A nanobody against a cation transport ATPase

Our target was a cation transport ATPase from Halobacteroides halobius, or possibly just one domain of it. The site was a mostly helical surface, rich in charged side chains.

The target sequence was: MINSCLGGVKLETANFKVKGITSPQAKSSIESALNKLEGVSQAKFNLKQERQGQVNVKFDKQKTKLKDLKTEVRATGYEVS

The starting nanobody, 121 residues long, was: QVQLVETGGGSVQAGDSLTLSCAASERIDSLEFVGWYRQVPGKEREPVAALIPSRDRANYADSVEGRFTISRDNAKNTMYLRMSSLKPEDTAVYYCAAFEAIPGGRLKSYWGQGTQVTVSS

Predicted complex (target, then binder):
Amino acid sequence: MINSCLGGVKLETANFKVKGITSPQAKSSIESALNKLEGVSQAKFNLKQERQGQVNVKFDKQKTKLKDLKTEVRATGYEVS
Amino acid sequence: QVQLVETGGGSVQAGDSLTLSCAASERIDSLEFVGWYRQVPGKEREPVAALIPSRDRANYADSVEGRFTISRDNAKNTMYLRMSSLKPEDTAVYYCAAFEAIPGGRLKSYWGQGTQVTVSS
């Protein structure tokens, strides 16, 4: 029983690209999907080019993994690298 | 290799309901996620609904939220799209898709051949 590593929850930041943007509502869809995940404290999507954007997520790695963030975005219908 | 077969498409009137089925050759729980997509003539294929089995979470396009429901029957390896309050704008070819995790953190996609849904005024 080692609880010393829990002296405070440390949020991590993930950054990843999203491609195949086909809807003007991509920002709201992606941010809403990510913000509903347990452990996500903040999710932002910024359009960078015509069909591409960047996701920045602050999250608790004990509740959600990078893989889960990417799967959630892919499930909204876009490509993630 | 995942095989997907859609059924249930057809012609209906505005306001009607219709349920699409997608039989998969793999267990739904073994897939990273599954979903429904549609293509309107002259437009790109767009997402409609997706289900992430490991979290039992569904996502919907804004245009169908509140009207469409994705669901599954694990015993039958089948997913469904229940479409209610159909509008002429929902006219499209509907595809089911499955996404399988493969080594390297990547996904392999599998697609059905599509089923036509036509909604008349």
């Amino acid at each position: 029983m080692i609880n010393s590593c829990l002296g405070g929850v440390k949020l991590e930041t993930a950054n990843f690209k999203v491609k195949g943007i086909t809807s003007p509502q991509a920002k709201s869809s992606i941010e809403s999907a990510l913000n509903k995940l347990e452990g996500v404290s903040q999710a932002k999507f910024n359009l960078k080019q015509e069909r591409q954007g960047q996701v920045n997520v602050k999250f608790d790695k004990q509740k959600t993994k990078l893989k889960d963030l990417k799967t959630e975005v892919r499930a909204t219908g876009y490509e993630v690298s | 290799q995942v095989q997907l077969v859609e059924t249930g498409g057809g012609s209906v009137q505005a306001g009607d309901s219709l349920t699409l089925s997608c039989a998969a050759s793999e267990r739904i729980d073994s897939l990273e996620f599954v979903g429904w997509y549609r293509q309107v003539p002259g437009k790109e294929r767009e997402p409609v609904a997706a289900l992430i089995p490991s979290r039992d979470r569904a996502n919907y396009a804004d245009s169908v939220e509140g009207r469409f429901t994705i669901s599954r029957d694990n015993a039958k390896n089948t997913m469904y799209l229940r479409m209610s309050s159909l509008k002429p704008e929902d006219t499209a070819v509907y595809y089911c898709a499955a996404f399988e995790a493969i080594p390297g953190g990547r996904l392999k996609s599998y697609w059905g051949q599509g089923t036509q849904v036509t909604v008349s005024s």

Numbering ran sequentially along each chain. Nobody measured binding here: every structure and outcome came from computational prediction.

The heart of the site was the target's helical stretch from L66 to T76. In the starting model, the nanobody's CDR1 residues E32 and F33 met this helix, as did I52, R55, R57 and N59 in CDR2 and L107 in CDR3. From the framework, E44 paired with the target's R51, and P47 rested on T76 and G77. Each round was compared with the best design so far, which I'll call the baseline.

We began with L107V in CDR3, which shifted predicted binding favorably. Valine leaned against the target's R74 just as leucine had. Elsewhere, the binder's E32 traded its salt bridge with K67 for one with R74, and its D62 lost touch with Q25. The shorter side chain may have let R74 settle differently, though the contacts gave no clear explanation. V107 entered the baseline.

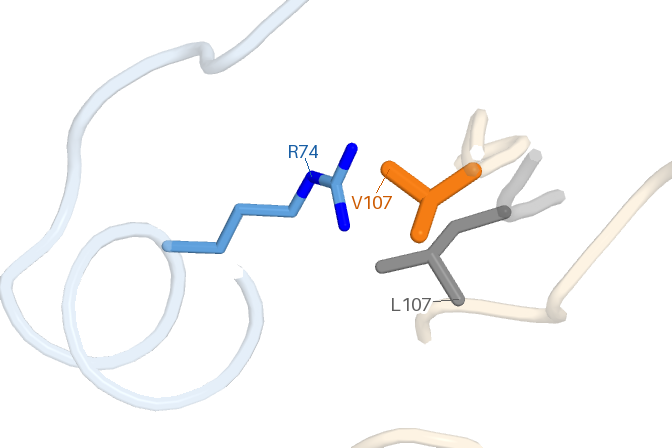
L107V beside the target's R74, with the old side chain in gray, the new one in orange and target residues in blue. Throughout, dashed lines are the polar contacts of just the one model drawn; the discussion ignores those that don't recur across predictions.

For F33E in CDR1, the predicted outcome against the baseline was a large loss. Phenylalanine had lain across the target's R74 and A75, and with glutamate the complex could not be modelled reliably. You might expect an acid to suit an arginine, but this spot probably needed a broad nonpolar face over the arginine's hydrocarbon stem and the alanine's methyl group.

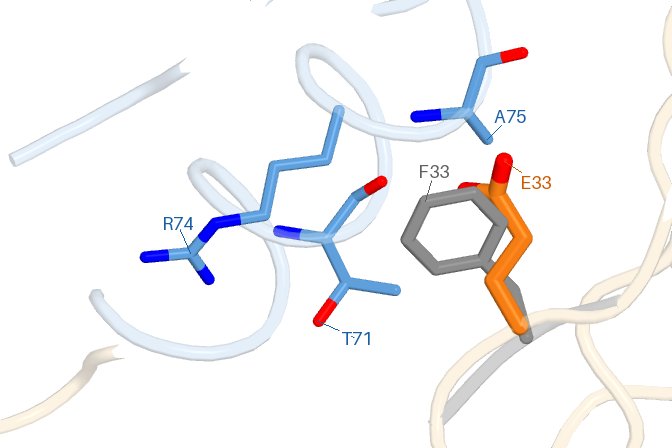
F33E, laid onto the earlier design's pose, with the target's T71, R74 and A75.

The variant combining F33M with R57L in CDR2 showed far poorer predicted binding, and no dependable pose. Besides the ring at 33, it gave up an arginine that had formed a salt bridge with the target's E72, touched K36 and hydrogen-bonded to the backbone of A33. Leucine could supply neither polar interaction, but we couldn't divide the blame between the replacements.

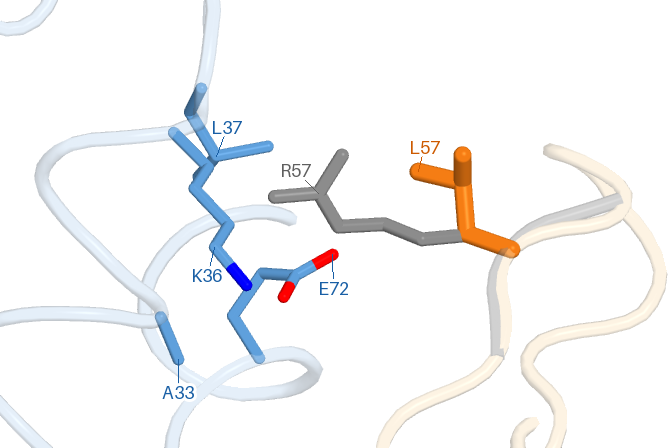
R57L, laid onto the earlier design's pose, with the target's A33, K36, L37 and E72.

Placed in the baseline, R57K shifted modelled binding unfavorably. Lysine kept the salt bridge with the target's E72, which the binder's R55 now joined, but lost the contacts with A33 and K36. So charge alone seemed insufficient. Arginine's longer reach and branched, hydrogen-bonding tip probably let it span both parts of the site.

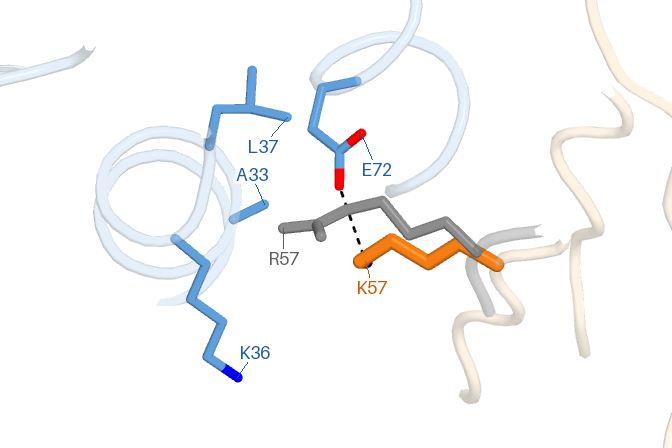
R57K with the target's A33, K36, L37 and E72.

Next came I52R in CDR2 with R106D in CDR3, and the computed outcome was a heavy loss. Isoleucine had nestled against the target's T71, E72 and A75, whereas R106 had only grazed R74. The variant had no trustworthy pose. A long, charged side chain might well have crowded the snug position at 52, although this pair alone couldn't establish that.

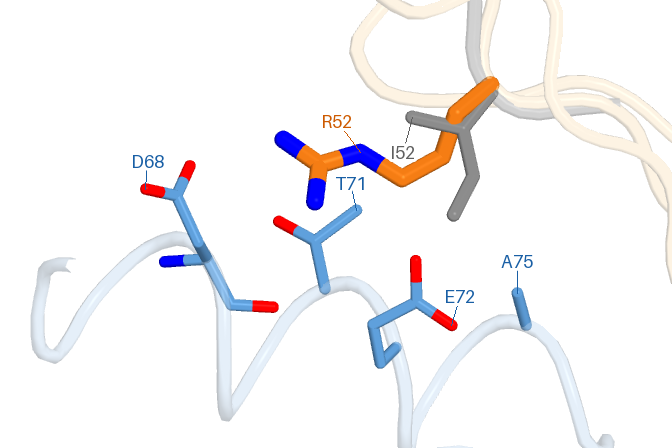
I52R, laid onto the earlier design's pose, with the target's D68, T71, E72 and A75.

The G105S variant, in CDR3, showed essentially unchanged predicted binding. Serine kept glycine's backbone hydrogen bond to the target's R74 and added no contact of its own, while the binder's R55 shifted toward E72. There was evidently room for a side chain here, but we stayed with the baseline.

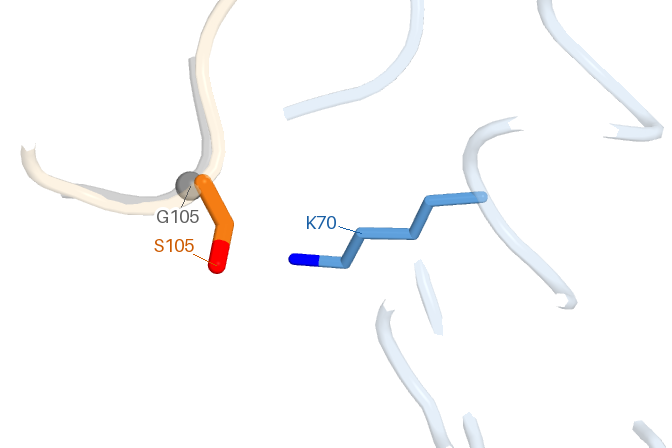
G105S near the target's K70.

Together, E32F and R106H moved predicted binding sharply in the unfavorable direction, leaving no reliable pose. The binder's E32 had hydrogen-bonded to the target's T71 and paired with R74, and phenylalanine could do neither. Since R106 had made so little contact, losing the acid was the likelier cause, though it wasn't tested separately.

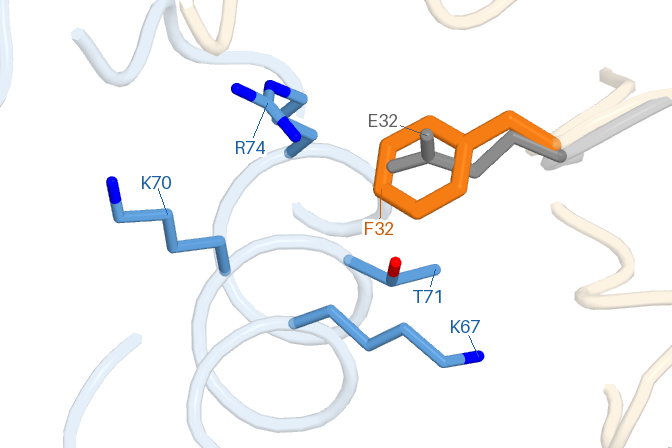
E32F, laid onto the earlier design's pose, with the target's K67, K70, T71 and R74.

For F33Y with R57T, the modelled result against the baseline was a loss. Tyrosine still covered the target's R74 and A75, but threonine hardly reached E72 and let go of A33 and K36. The binder's R55 and N59 picked up polar contacts with E72, apparently without making up the difference. The contacts pointed toward position 57, without clearing the tyrosine.

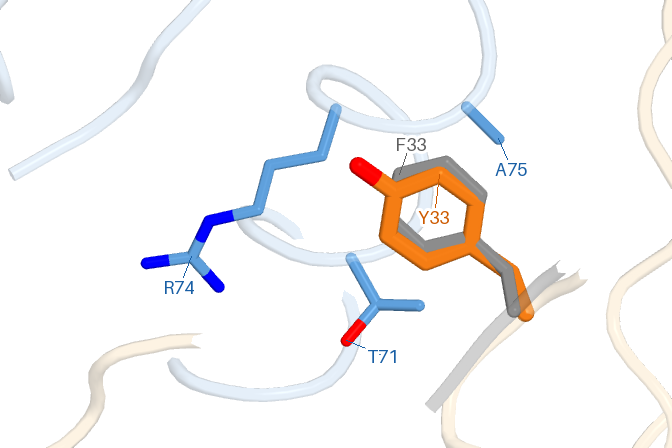
F33Y with the target's T71, R74 and A75.

The R57V variant showed poorer predicted binding. Like threonine, valine only brushed the target's E72. The binder's R55 left D68 for E72, and its E32 regained the salt bridge with K67. Again, a short side chain seemed unable to do arginine's job, even with its neighbors rearranging.

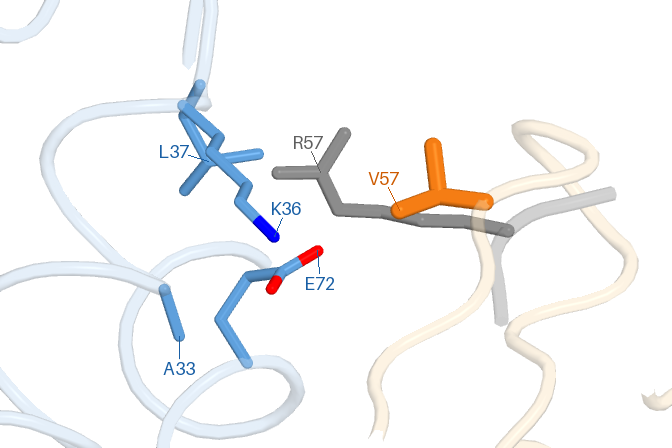
R57V with the target's A33, K36, L37 and E72.

Putting F33A into the baseline shifted computed binding very unfavorably. With only a methyl group where the ring had covered the target's R74 and A75, no convincing pose emerged. Alanine introduced no charge, so this suggested that losing the ring was damaging in itself.

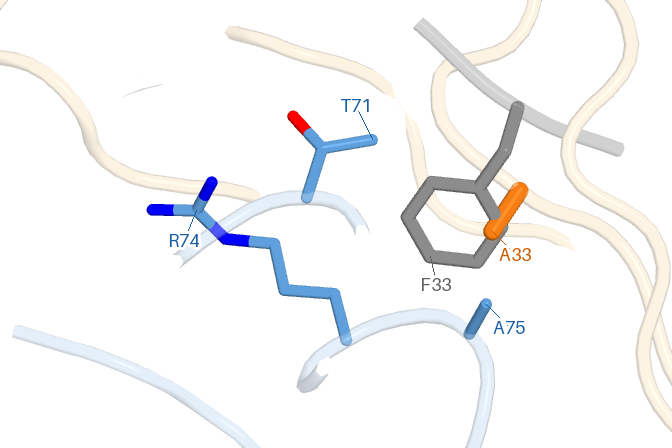
F33A with the target's T71, R74 and A75.

For R106K, the predicted outcome was a wash, and the baseline stood. Lysine, like arginine, made only glancing contact with the target's R74. Both put one positive charge near another, so the replacement presumably changed little that mattered.

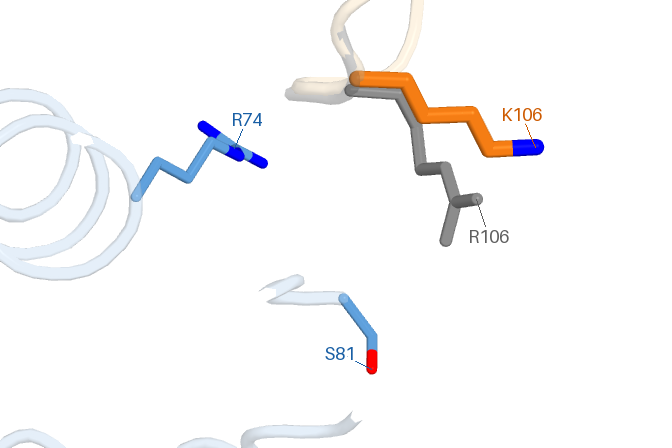
R106K with the target's R74 and S81.

The G105L variant showed better predicted binding. Leucine preserved the backbone hydrogen bond to the target's R74 and also reached L66 and K67, plausibly burying nonpolar surface that glycine and serine had left uncovered. In CDR2, R55 gained a salt bridge with E72, while R57 lost some contact, including its hydrogen bond to A33. We carried L105 forward.

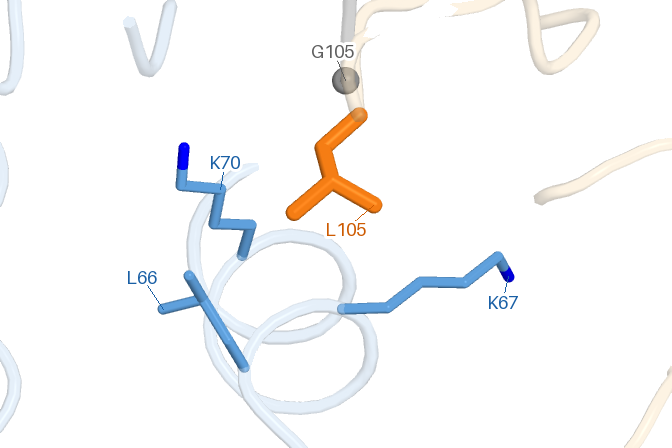
G105L with the target's L66, K67 and K70.

Adding S54V in CDR2 together with R106D shifted modelled binding favorably. Neither serine nor valine at 54 made lasting contact with the target. Aspartate at 106 turned a glancing encounter with the target's R74 into a salt bridge, as the binder's E32 gave up its own bridge to that residue. Charge pairing was the natural explanation, although a contribution from V54 couldn't be excluded. It also cast more suspicion on I52R in the earlier pairing with R106D. Both replacements joined the baseline.

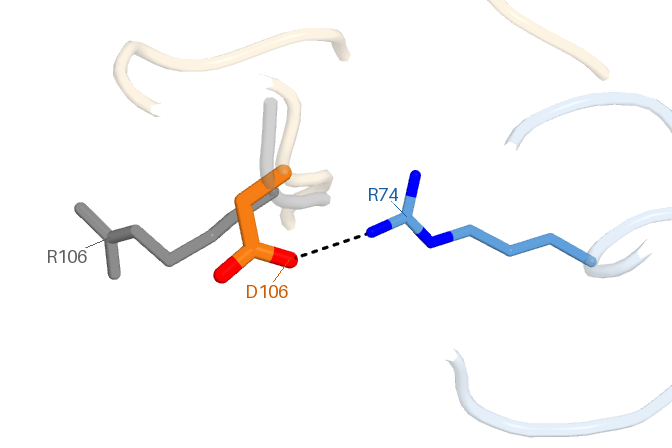
R106D with the target's R74.

With F33N, the computed outcome against that baseline was a large loss. Asparagine merely skimmed the target's T71, R74 and A75, and the binder's P47 slipped off T76. A small polar side chain apparently couldn't stand in for the ring either.

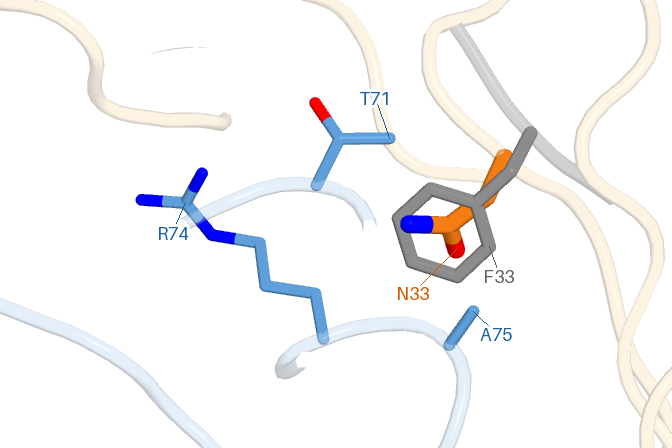
F33N with the target's T71, R74 and A75.

The variant with L105F and D106Q showed poorer predicted binding. Phenylalanine kept leucine's contacts with the target's L66, K67 and R74. Neutral glutamine lost the salt bridge and only lightly touched R74, V80 and S81. That fitted a role for the negative charge at 106, though the bulkier ring might also have cost something.

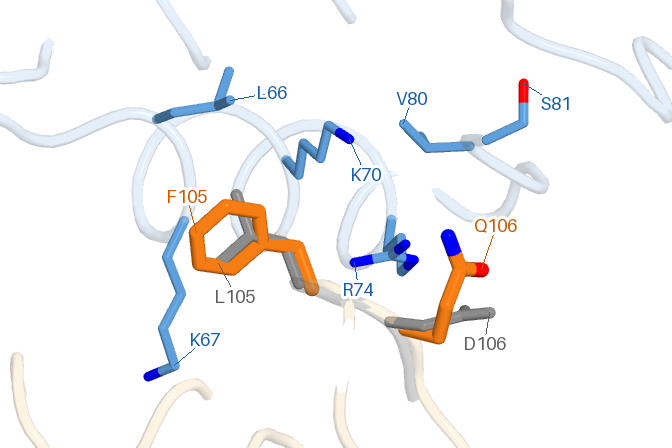
L105F and D106Q with the target's L66, K67, K70, R74, V80 and S81.

R55T with N59S, both in CDR2, shifted predicted binding strongly for the worse. Arginine had lain against the target's L37 and formed salt bridges with D68 and E72, whereas threonine held no stable contact. At 59, light contact with E72 and A75 dwindled to A75 alone. The arginine looked like the greater sacrifice, but the two weren't separated.

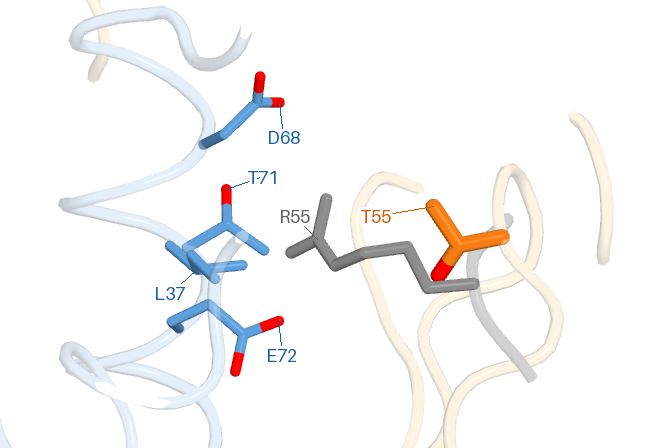
R55T with the target's L37, D68, T71 and E72.

That left, as the best design overall, the nanobody carrying S54V, G105L, R106D and L107V. It was predicted to bind far better than the start, with a confidently modelled interface.

Its sequence was: QVQLVETGGGSVQAGDSLTLSCAASERIDSLEFVGWYRQVPGKEREPVAALIPVRDRANYADSVEGRFTISRDNAKNTMYLRMSSLKPEDTAVYYCAAFEAIPGLDVKSYWGQGTQVTVSS

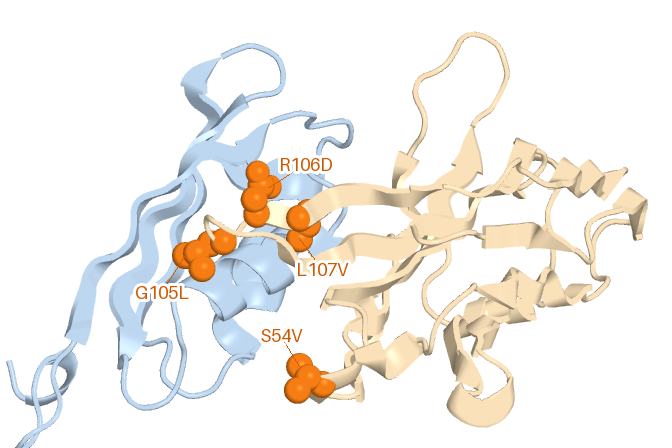
The whole final complex, with the target in pale blue, the binder in pale orange and the side chains that differ from the start as orange spheres.

So what did this target want? The predictions favored an aromatic ring at binder position 33 over the target's R74 and A75, with phenylalanine the best supported. They favored arginines at 55 and 57 facing the acidic D68 and E72, with R57 also reaching A33 and K36. In CDR3, they favored leucine at 105 against L66 and K67, valine at 107 against R74 and, with less certainty, aspartate at 106 pairing with that same arginine. Evidence from paired replacements also supported keeping the acid E32 near K67 and T71, and the compact, nonpolar I52 against the helix.

The things to avoid, on these predictions, were small or polar side chains in place of the ring at 33, shorter substitutes for the CDR2 arginines, even lysine at 57, and probably a long charged residue at 52 or a hydrophobic ring at 32.